The target is a C-type lysozyme inhibitor domain-containing protein from Alteromonadales.

Target sequence: MKVYLALIAILLSLTACSDLKTSTAYQCDDESVKLNIINNSEAELIFNNKVHVLNHEKSASGNKYISEEVLFWGKGKEAMLIIAGKKRQCTKV

Starting binder sequence: SMKALLKEIKRNIKKATELVNRGEIMAELGDPAHIPEMKRIAKKVDKILKKLKRLLKKAKASGKYPKRVAFQQQLINLLEERLAGIKAAAQ

Folding the sequences together gives this model.
């Protein structure tokens, strides 16, 4: 009885940890950028040693991640990065 | 309040973005039967962009939240570029 409960708890933990998580490097103009997809709704953008938490936004094409000051919009090997008032063209490394 | 203004701008950007998303799907498909709806979408987005420009001018005048205001300006610029693509495909 107790062993089954422990196995179920372990399996539930593994299932919770099975959320999609990827890490992709980009070169955005002269800056190195990393996008860490945490789950279906959240990503972290690493830029200038700062972490920006972004939310996935449904789009007609590509993958769009946005916050109040950051847009990261990827399609294939290309991406667009807008931070505050500056737009950068990005390519997967 | 300034936060309410930024929220109104955000809502209108989202509304325009959803319309532009639909118009770009139609442009990519290339079916001439879609041209009337693409023109209707472009007209709606033009109206929203006029409103956004007025609201953003007001937000810029305050001097508050300059990073958010600059970001929203870039999103509006992007919508204008994308709208031009839809209009070109609808000719």
């Amino acid at each position: 009885m107790k062993v089954y409960l422990a196995l179920i708890a372990i399996l539930l933990s593994l299932t919770a940890c099975s959320d999609l998580k990827t890490s992709t490097a980009y070169q955005c103009d002269d800056e190195s950028v990393k996008l860490n997809i945490i789950n279906n709704s959240e990503a972290e953008l690493i830029f200038n040693n700062k972490v920006h938490v972004l939310n996935h936004e449904k789009s007609a094409s590509g993958n769009k991640y946005i916050s109040e000051e950051v847009l990261f919009w990827g399609k294939g090997k290309e991406a667009m990065l807008i931070i505050a008032g500056k737009k950068r063209q990005c390519t997967k490394v | 309040s300034m936060k309410a203004l930024l929220k109104e701008i955000k809502r209108n950007i989202k509304k325009a973005t959803e319309l532009v998303n639909r118009g770009e799907i139609m442009a990519e498909l290339g079916d001439p039967a879609h041209i009337p709806e693409m023109k209707r979408i472009a007209k709606k987005v033009d109206k929203i962009l006029k409103k956004l420009k007025r609201l953003l001018k007001k937000a810029k005048a305050s001097g508050k939240y300059p990073k958010r205001v600059a970001f929203q300006q870039q999103l509006i610029n992007l919508l204008e570029e994308r709208l031009a693509g839809i209009k070109a495909a609808a000719q």

All structures and binding outcomes here are computed predictions, not measurements.

## Step 1

What does Lys67Arg, in the binder's third helix, do to predicted binding?

Result: The variant ranks better and is carried forward. Like the lysine, Arg67 rests against target Glu69 and Ala84, but it adds a salt bridge to Glu69. Arginine's longer reach and broad charged tip probably suit this acidic loop.

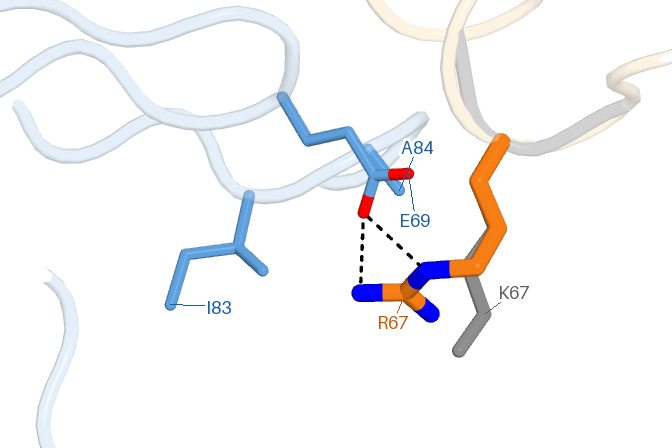
Lys67Arg, with the old side chain in gray, the new one in orange, and target Glu69, Ile83 and Ala84 in blue. Only one of the repeated predictions is pictured each time, with dashes for its possible hydrogen bonds; the description keeps to bonds found in a majority of the models.

## Step 2

How does Phe71Gln, one turn along the same helix, fare?

Result: It ranks far worse and is dropped. Phe71 nestles among target Ile66, Glu68, Glu69, Val70, Leu71, Ile82 and Ala84, with a backbone-to-backbone hydrogen bond to Ala84. With glutamine, the binder cannot be placed reliably, suggesting that a polar amide poorly suits this largely hydrophobic site.

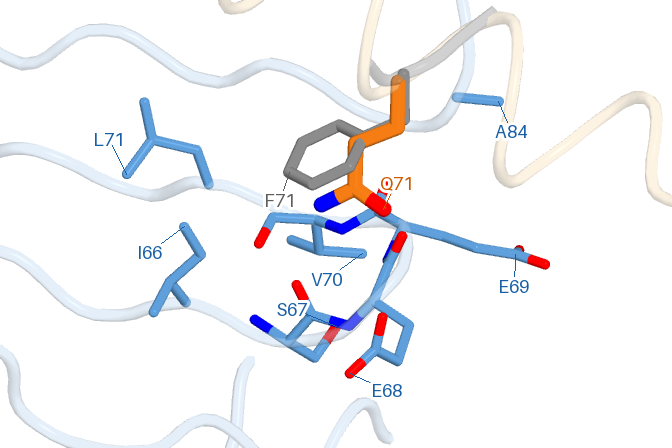
Phe71Gln overlaid on the earlier pose, near target Ile66, Val70, Leu71 and Ala84.

## Step 3

Is Leu78Phe, in helix 3, expected to help or hurt?

Result: It is expected to hurt badly, so leucine stays. Both side chains touch target Trp73 and Met80, but binder Arg67 and Phe71 now lose their contacts with target Ala84, including the backbone hydrogen bond. The bulkier ring may lever the helix away from that loop.

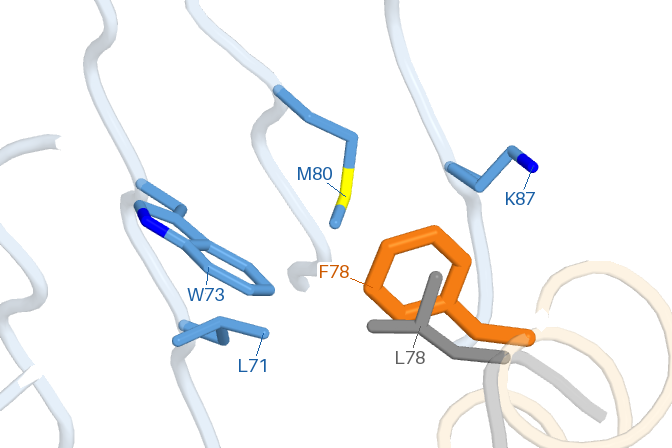
Leu78Phe beside target Leu71, Trp73, Met80 and Lys87.

## Step 4

What happens with Phe71Arg/Leu75Ile, both in helix 3?

Result: The pair greatly underperforms in silico and is discarded. Binder Leu75 and Phe71 both lie against target Leu71 beforehand; afterward, no dependable complex emerges. A charge in this hydrophobic patch could be costly, though this step cannot separate the two mutations.

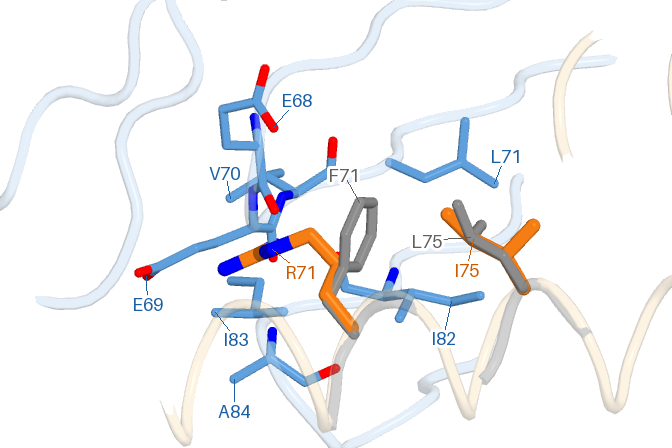
Phe71Arg/Leu75Ile superimposed on the earlier pose, near target Glu69, Leu71, Ile82 and Ala84.

## Step 5

How does Ala70Ser/Leu75Tyr, in helix 3, compare with the best design so far?

Result: It ranks worse and is not kept. Ala70 grazes target Ala84 and Gly85, and serine grazes only Gly85. Tyr75 retains the contact with target Leu71, reaches Ile66 and Lys64, and hydrogen bonds to Lys64. However, binder Arg67 loses target Ala84, binder Arg68 loses target Glu69, and the backbone hydrogen bond of binder Phe71 disappears. These losses may outweigh the gains.

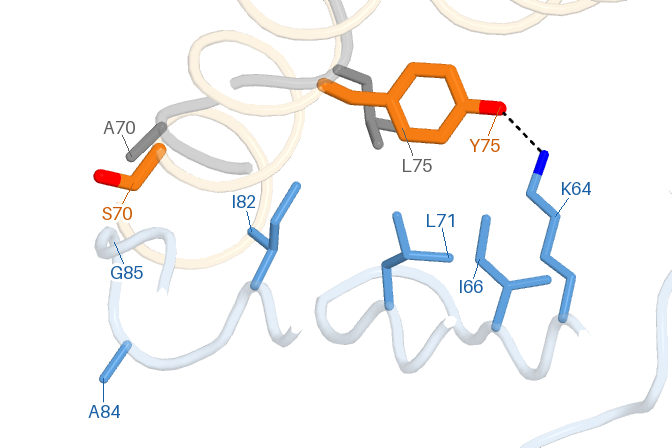
Ala70Ser/Leu75Tyr with target Lys64, Ile66, Leu71, Ala84 and Gly85.

## Step 6

What does a larger aromatic side chain, Phe71Trp, do?

Result: This design is expected to be a much weaker binder and is set aside. Its position on the target is uncertain. The double ring may be too large for phenylalanine's space between target Ile66, Leu71 and Ile82.

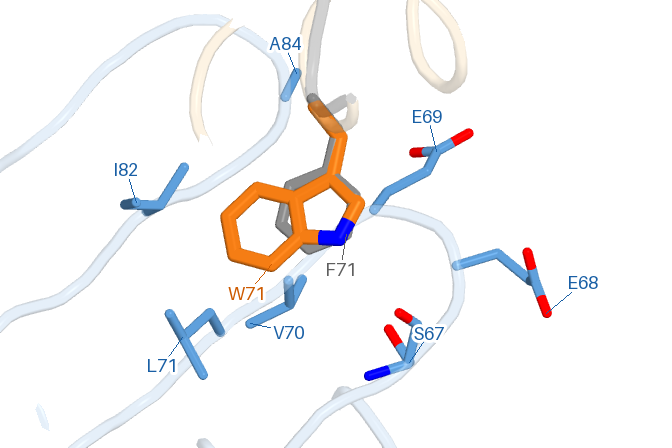
Phe71Trp overlaid on the earlier pose, near target Val70, Leu71, Ile82 and Ala84.

## Step 7

How does Lys10Asn/Phe71Leu, spanning helices 1 and 3, rank?

Result: Far worse, and neither mutation is retained. Asparagine removes the charge behind Lys10's salt bridge to target Glu68, while leucine removes the ring lying against the target's hydrophobic strands. Either could matter, and there is no trustworthy model of the new contacts.

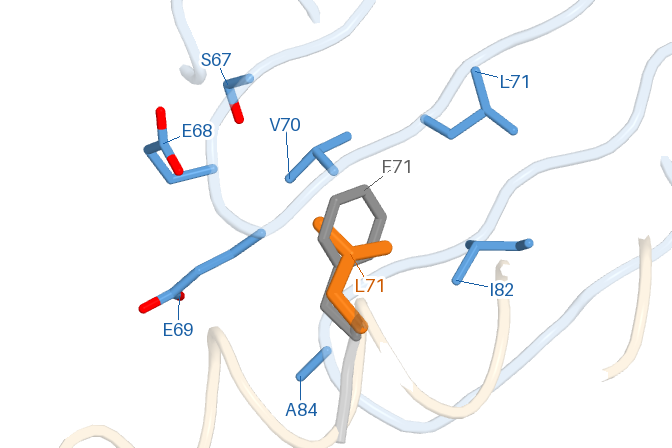
Phe71Leu superimposed on the earlier pose, near target Glu68, Leu71, Ile82 and Ala84.

## Step 8

What is the effect of Leu75Met in helix 3?

Result: It underperforms in silico, so Leu75 remains. Methionine still meets target Leu71, but binder Arg67 and Phe71 lose their hold on target Ala84, backbone hydrogen bond included. As with tyrosine here, a longer side chain may shift how the helix sits.

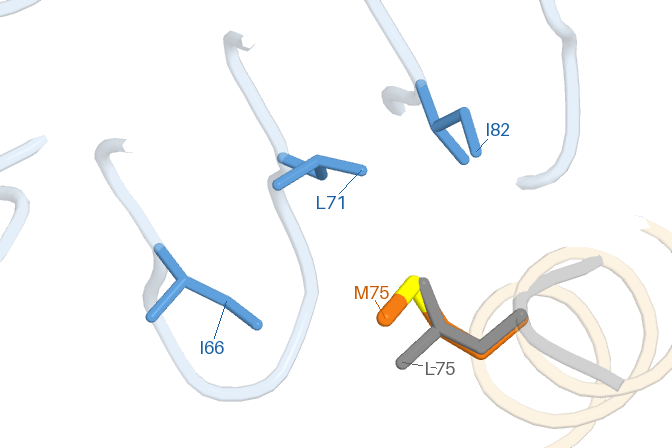
Leu75Met beside target Ile66, Leu71 and Ile82.

## Step 9

Is Ile25Ser/Arg82Tyr, in helices 1 and 3, expected to help or hurt?

Result: It is expected to help and becomes the best design so far. Ser25 only brushes target Ala60, against which isoleucine sits firmly. Tyr82 keeps arginine's contact with target Trp73 while removing a positive charge near target Lys64. Binder Leu78 also trades target Trp73 for Ile82. Relief of charge repulsion is a plausible cause, but neither mutation can be credited alone.

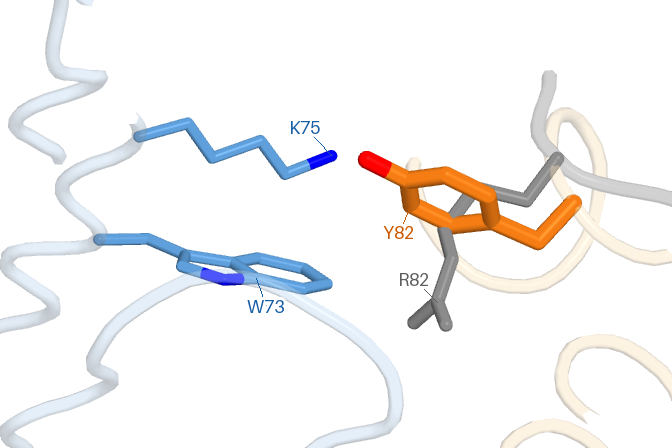
Arg82Tyr beside target Trp73 and Lys75.

## Step 10

What follows from adding a hydroxyl with Phe71Tyr?

Result: The variant ranks far worse and is rejected. It has no convincing placement on the target. Phenylalanine's site, lined by target Ile66, Leu71 and Ile82, may offer neither room nor a hydrogen-bond partner for the hydroxyl.

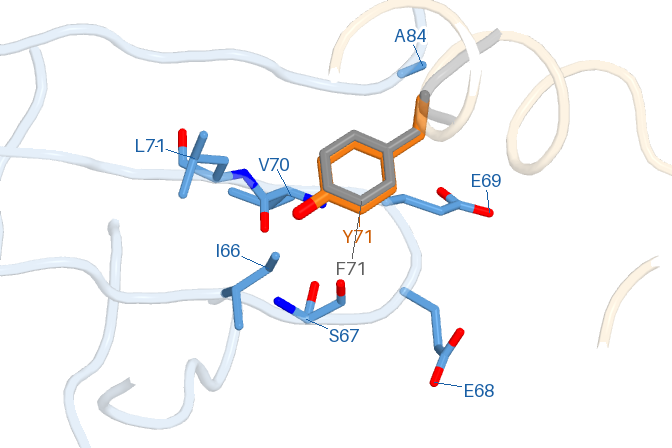
Phe71Tyr overlaid on the earlier pose, near target Ile66, Val70, Leu71 and Ala84.

## Step 11

How does Asn21Tyr/Leu78Val, in helices 1 and 3, fare?

Result: Much weaker binding is expected, so both are dropped. Beforehand, Asn21 skims target Lys58, Ser59 and Ala60, and Leu78 rests on target Met80 and Ile82. The new arrangement is unresolved. Tyrosine might crowd the loop, or valine might fall short of the hydrophobic surface.

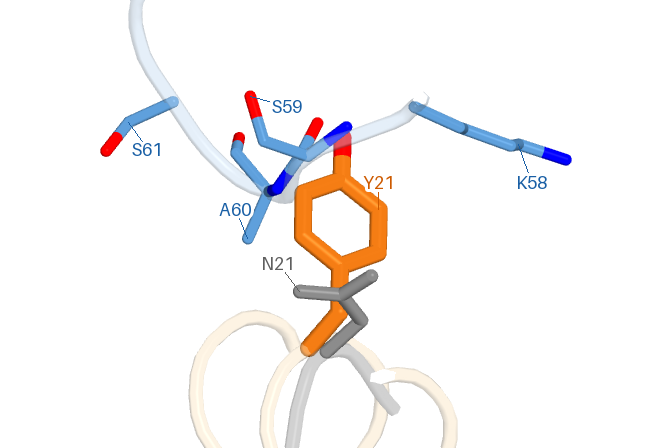
Asn21Tyr superimposed on the earlier pose, near target Lys58, Ser59, Ala60 and Ser61.

## Step 12

What does Phe71Arg do on its own?

Result: It ranks far worse and is discarded. The ring's contacts give way to an unreliable complex even without Leu75Ile. Although target Glu68 and Glu69 are close, the site appears to need nonpolar packing more than a complementary charge.

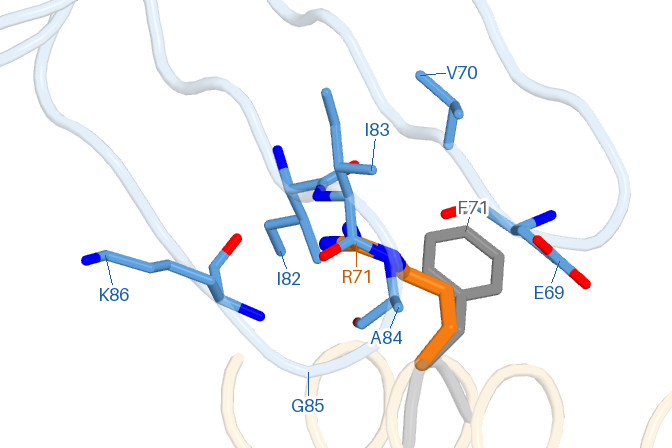
Phe71Arg overlaid on the earlier pose, near target Glu69, Val70, Ile82 and Ala84.

## Step 13

How does Tyr82Glu, in helix 3, compare with the best design so far?

Result: It outperforms that design in silico and replaces it. Glu82 touches target Trp73, as tyrosine does. Binder Asn21 gains contact with target Ser59, and binder Leu78 returns from target Ile82 to Trp73. A negative charge may suit the neighborhood of target Lys64, although no salt bridge appears.

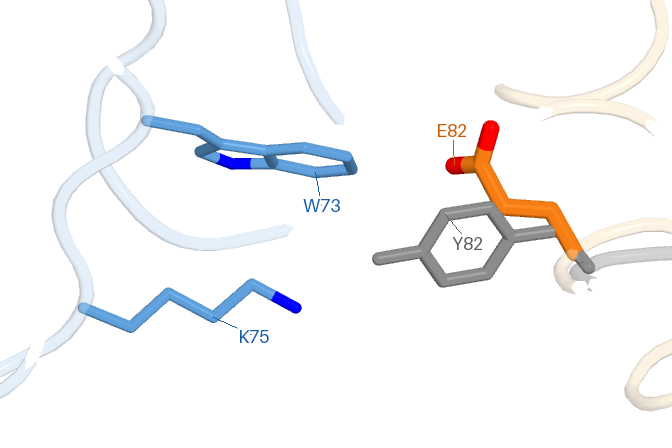
Tyr82Glu beside target Trp73 and Lys75.

## Step 14

What happens when Phe71Leu is made alone?

Result: It is expected to hurt greatly, and Phe71 stays. Even with binder Lys10 present, the binding mode is uncertain. Leucine is hydrophobic, but probably cannot cover the surface from target Ile66 to Ala84 as the flat ring does.

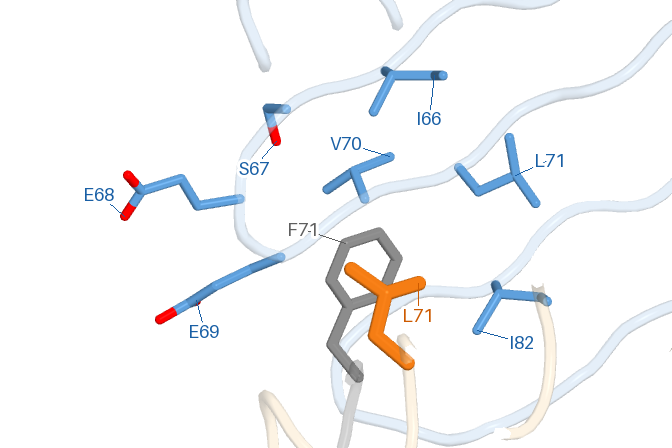
Phe71Leu with target Ile66, Val70, Leu71 and Ile82.

## Step 15

Where does Phe71Asn rank?

Result: It ranks far worse and is not kept. No contacts can be assigned with confidence. Short and polar, asparagine likely leaves target Ile66, Leu71 and Ile82 without the nonpolar partner that phenylalanine provides.

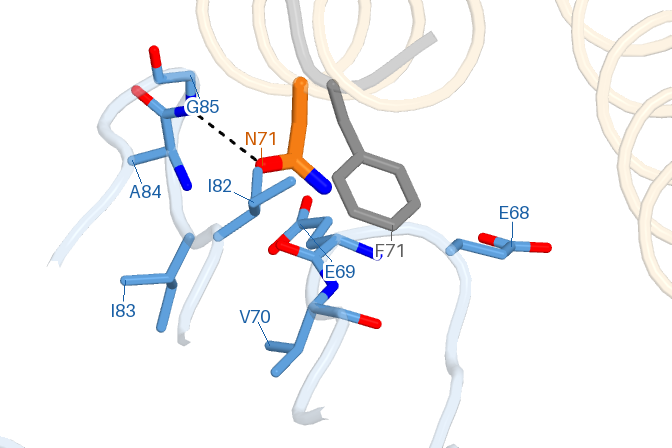
Phe71Asn with target Glu69, Val70, Ile82 and Ala84.

## Step 16

What is the effect of Arg67Tyr/Glu82Phe in helix 3?

Result: The pair underperforms by a wide margin in silico and is dropped. Tyr67 only grazes target Glu69, giving up the salt bridge and the contact with target Ala84. Phe82 still touches target Trp73 but carries no charge. Binder Phe71 also loses its packing against target Ala84, and binder Asn21 loses target Ser59 and a hydrogen bond to the target's Lys58 backbone. Removing either charge could contribute.

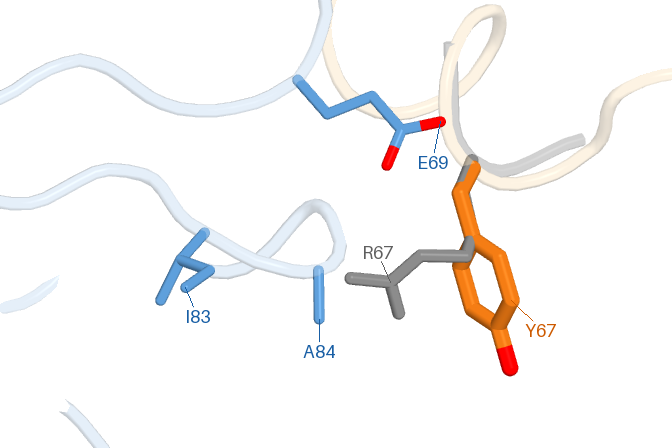
Arg67Tyr beside target Glu69, Ile83 and Ala84.

## Step 17

How does Tyr65Asn, in a binder loop, fare?

Result: It ranks about the same, leaving the best design so far unchanged. Neither residue makes lasting contact with the target, which probably explains the tolerance. Binder Arg68 loses contact with target Glu69 at no evident cost.

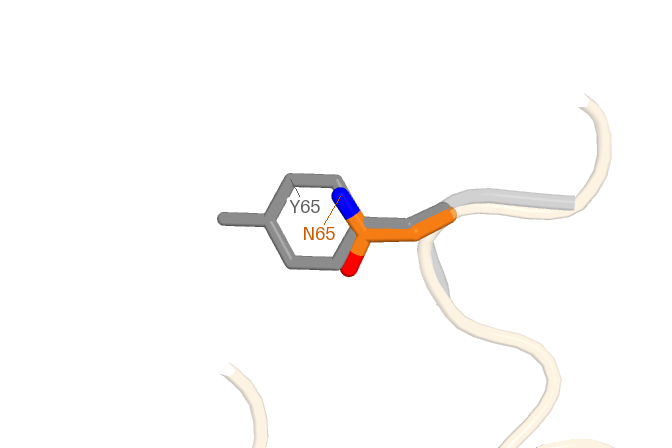
Tyr65Asn, with no target residue near enough to show.

## Step 18

Is Thr17Val/Glu81Val, in helices 1 and 3, expected to help or hurt?

Result: It is expected to hurt severely and is rejected. Thr17 lightly touches target Glu57 and Lys64, while Glu81 forms a salt bridge with target Lys87. The variant cannot be positioned reliably. Valine cannot make that bridge, a plausible cost, but the mutation at 17 may also matter.

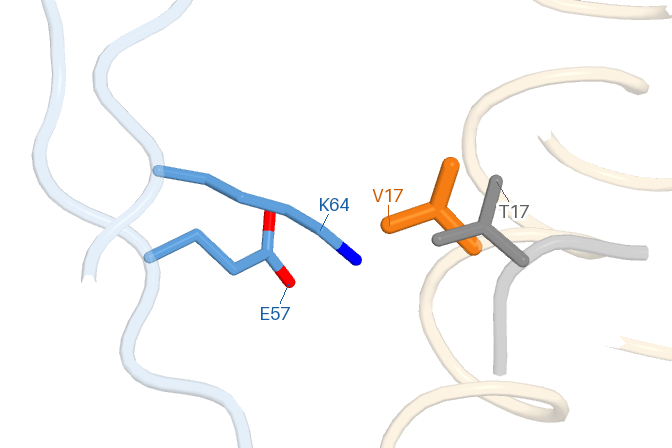
Thr17Val superimposed on the earlier pose, near target Glu57 and Lys64.

## Step 19

What do the adjacent helix 3 mutations Ala70Asp/Phe71Ser do?

Result: The design is expected to be a far weaker binder and is discarded. Its modeled complex is too uncertain to interpret. Losing the ring is a likely problem, given the single mutations at 71, and aspartate may also fit poorly where alanine skims target Ala84 and Gly85.

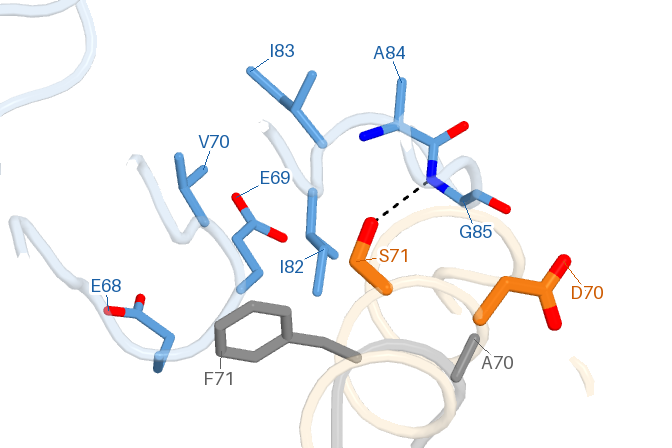
Ala70Asp/Phe71Ser with target Glu69, Ile82, Ala84 and Gly85.

## What the predictions favor

The best design overall comes from step 13. It carries Ile25Ser/Lys67Arg/Arg82Glu, ranks far better than the start and has a confidently predicted interface.

Final binder sequence: SMKALLKEIKRNIKKATELVNRGESMAELGDPAHIPEMKRIAKKVDKILKKLKRLLKKAKASGKYPRRVAFQQQLINLLEEELAGIKAAAQ

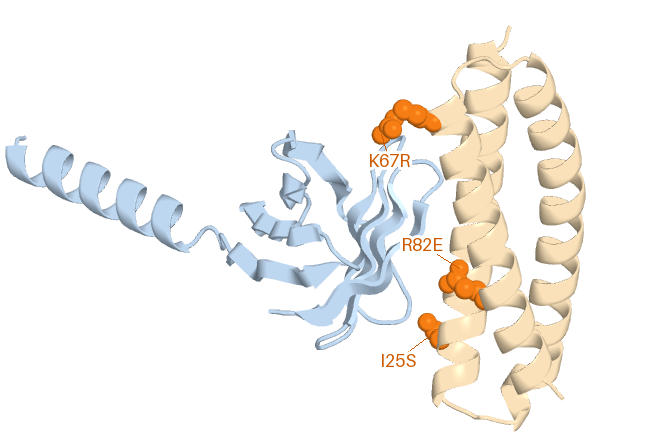
The final complex, with the target in pale blue, the binder in pale orange and side chains that differ from the start as orange spheres.

The predictions favor an interface carried by binder helix 3, with phenylalanine at 71 against the target's hydrophobic strands and its backbone bonded to target Ala84. Leucines suit the neighboring turns, with binder Leu75 on target Ile66 and Leu71, and binder Leu78 on target Trp73 and Met80.

Around this core, they favor complementary charges: binder Arg67 with target Glu69, binder Lys10 with target Glu68, and binder Glu81 with target Lys87, though only the first is tested alone. At binder position 82, glutamate ranks best among the residues tried. Binder Asn21 and Gln74 supply amides that hydrogen bond to the target backbone at Lys58 and Gly85, respectively.

The predictions argue against replacing binder Phe71, even with tyrosine, tryptophan or leucine, and more tentatively against a positive charge near target Lys64. They also disfavor longer or bulkier side chains at binder positions 75 and 78, which can keep their local contacts while the helix loses its hold on target Ala84.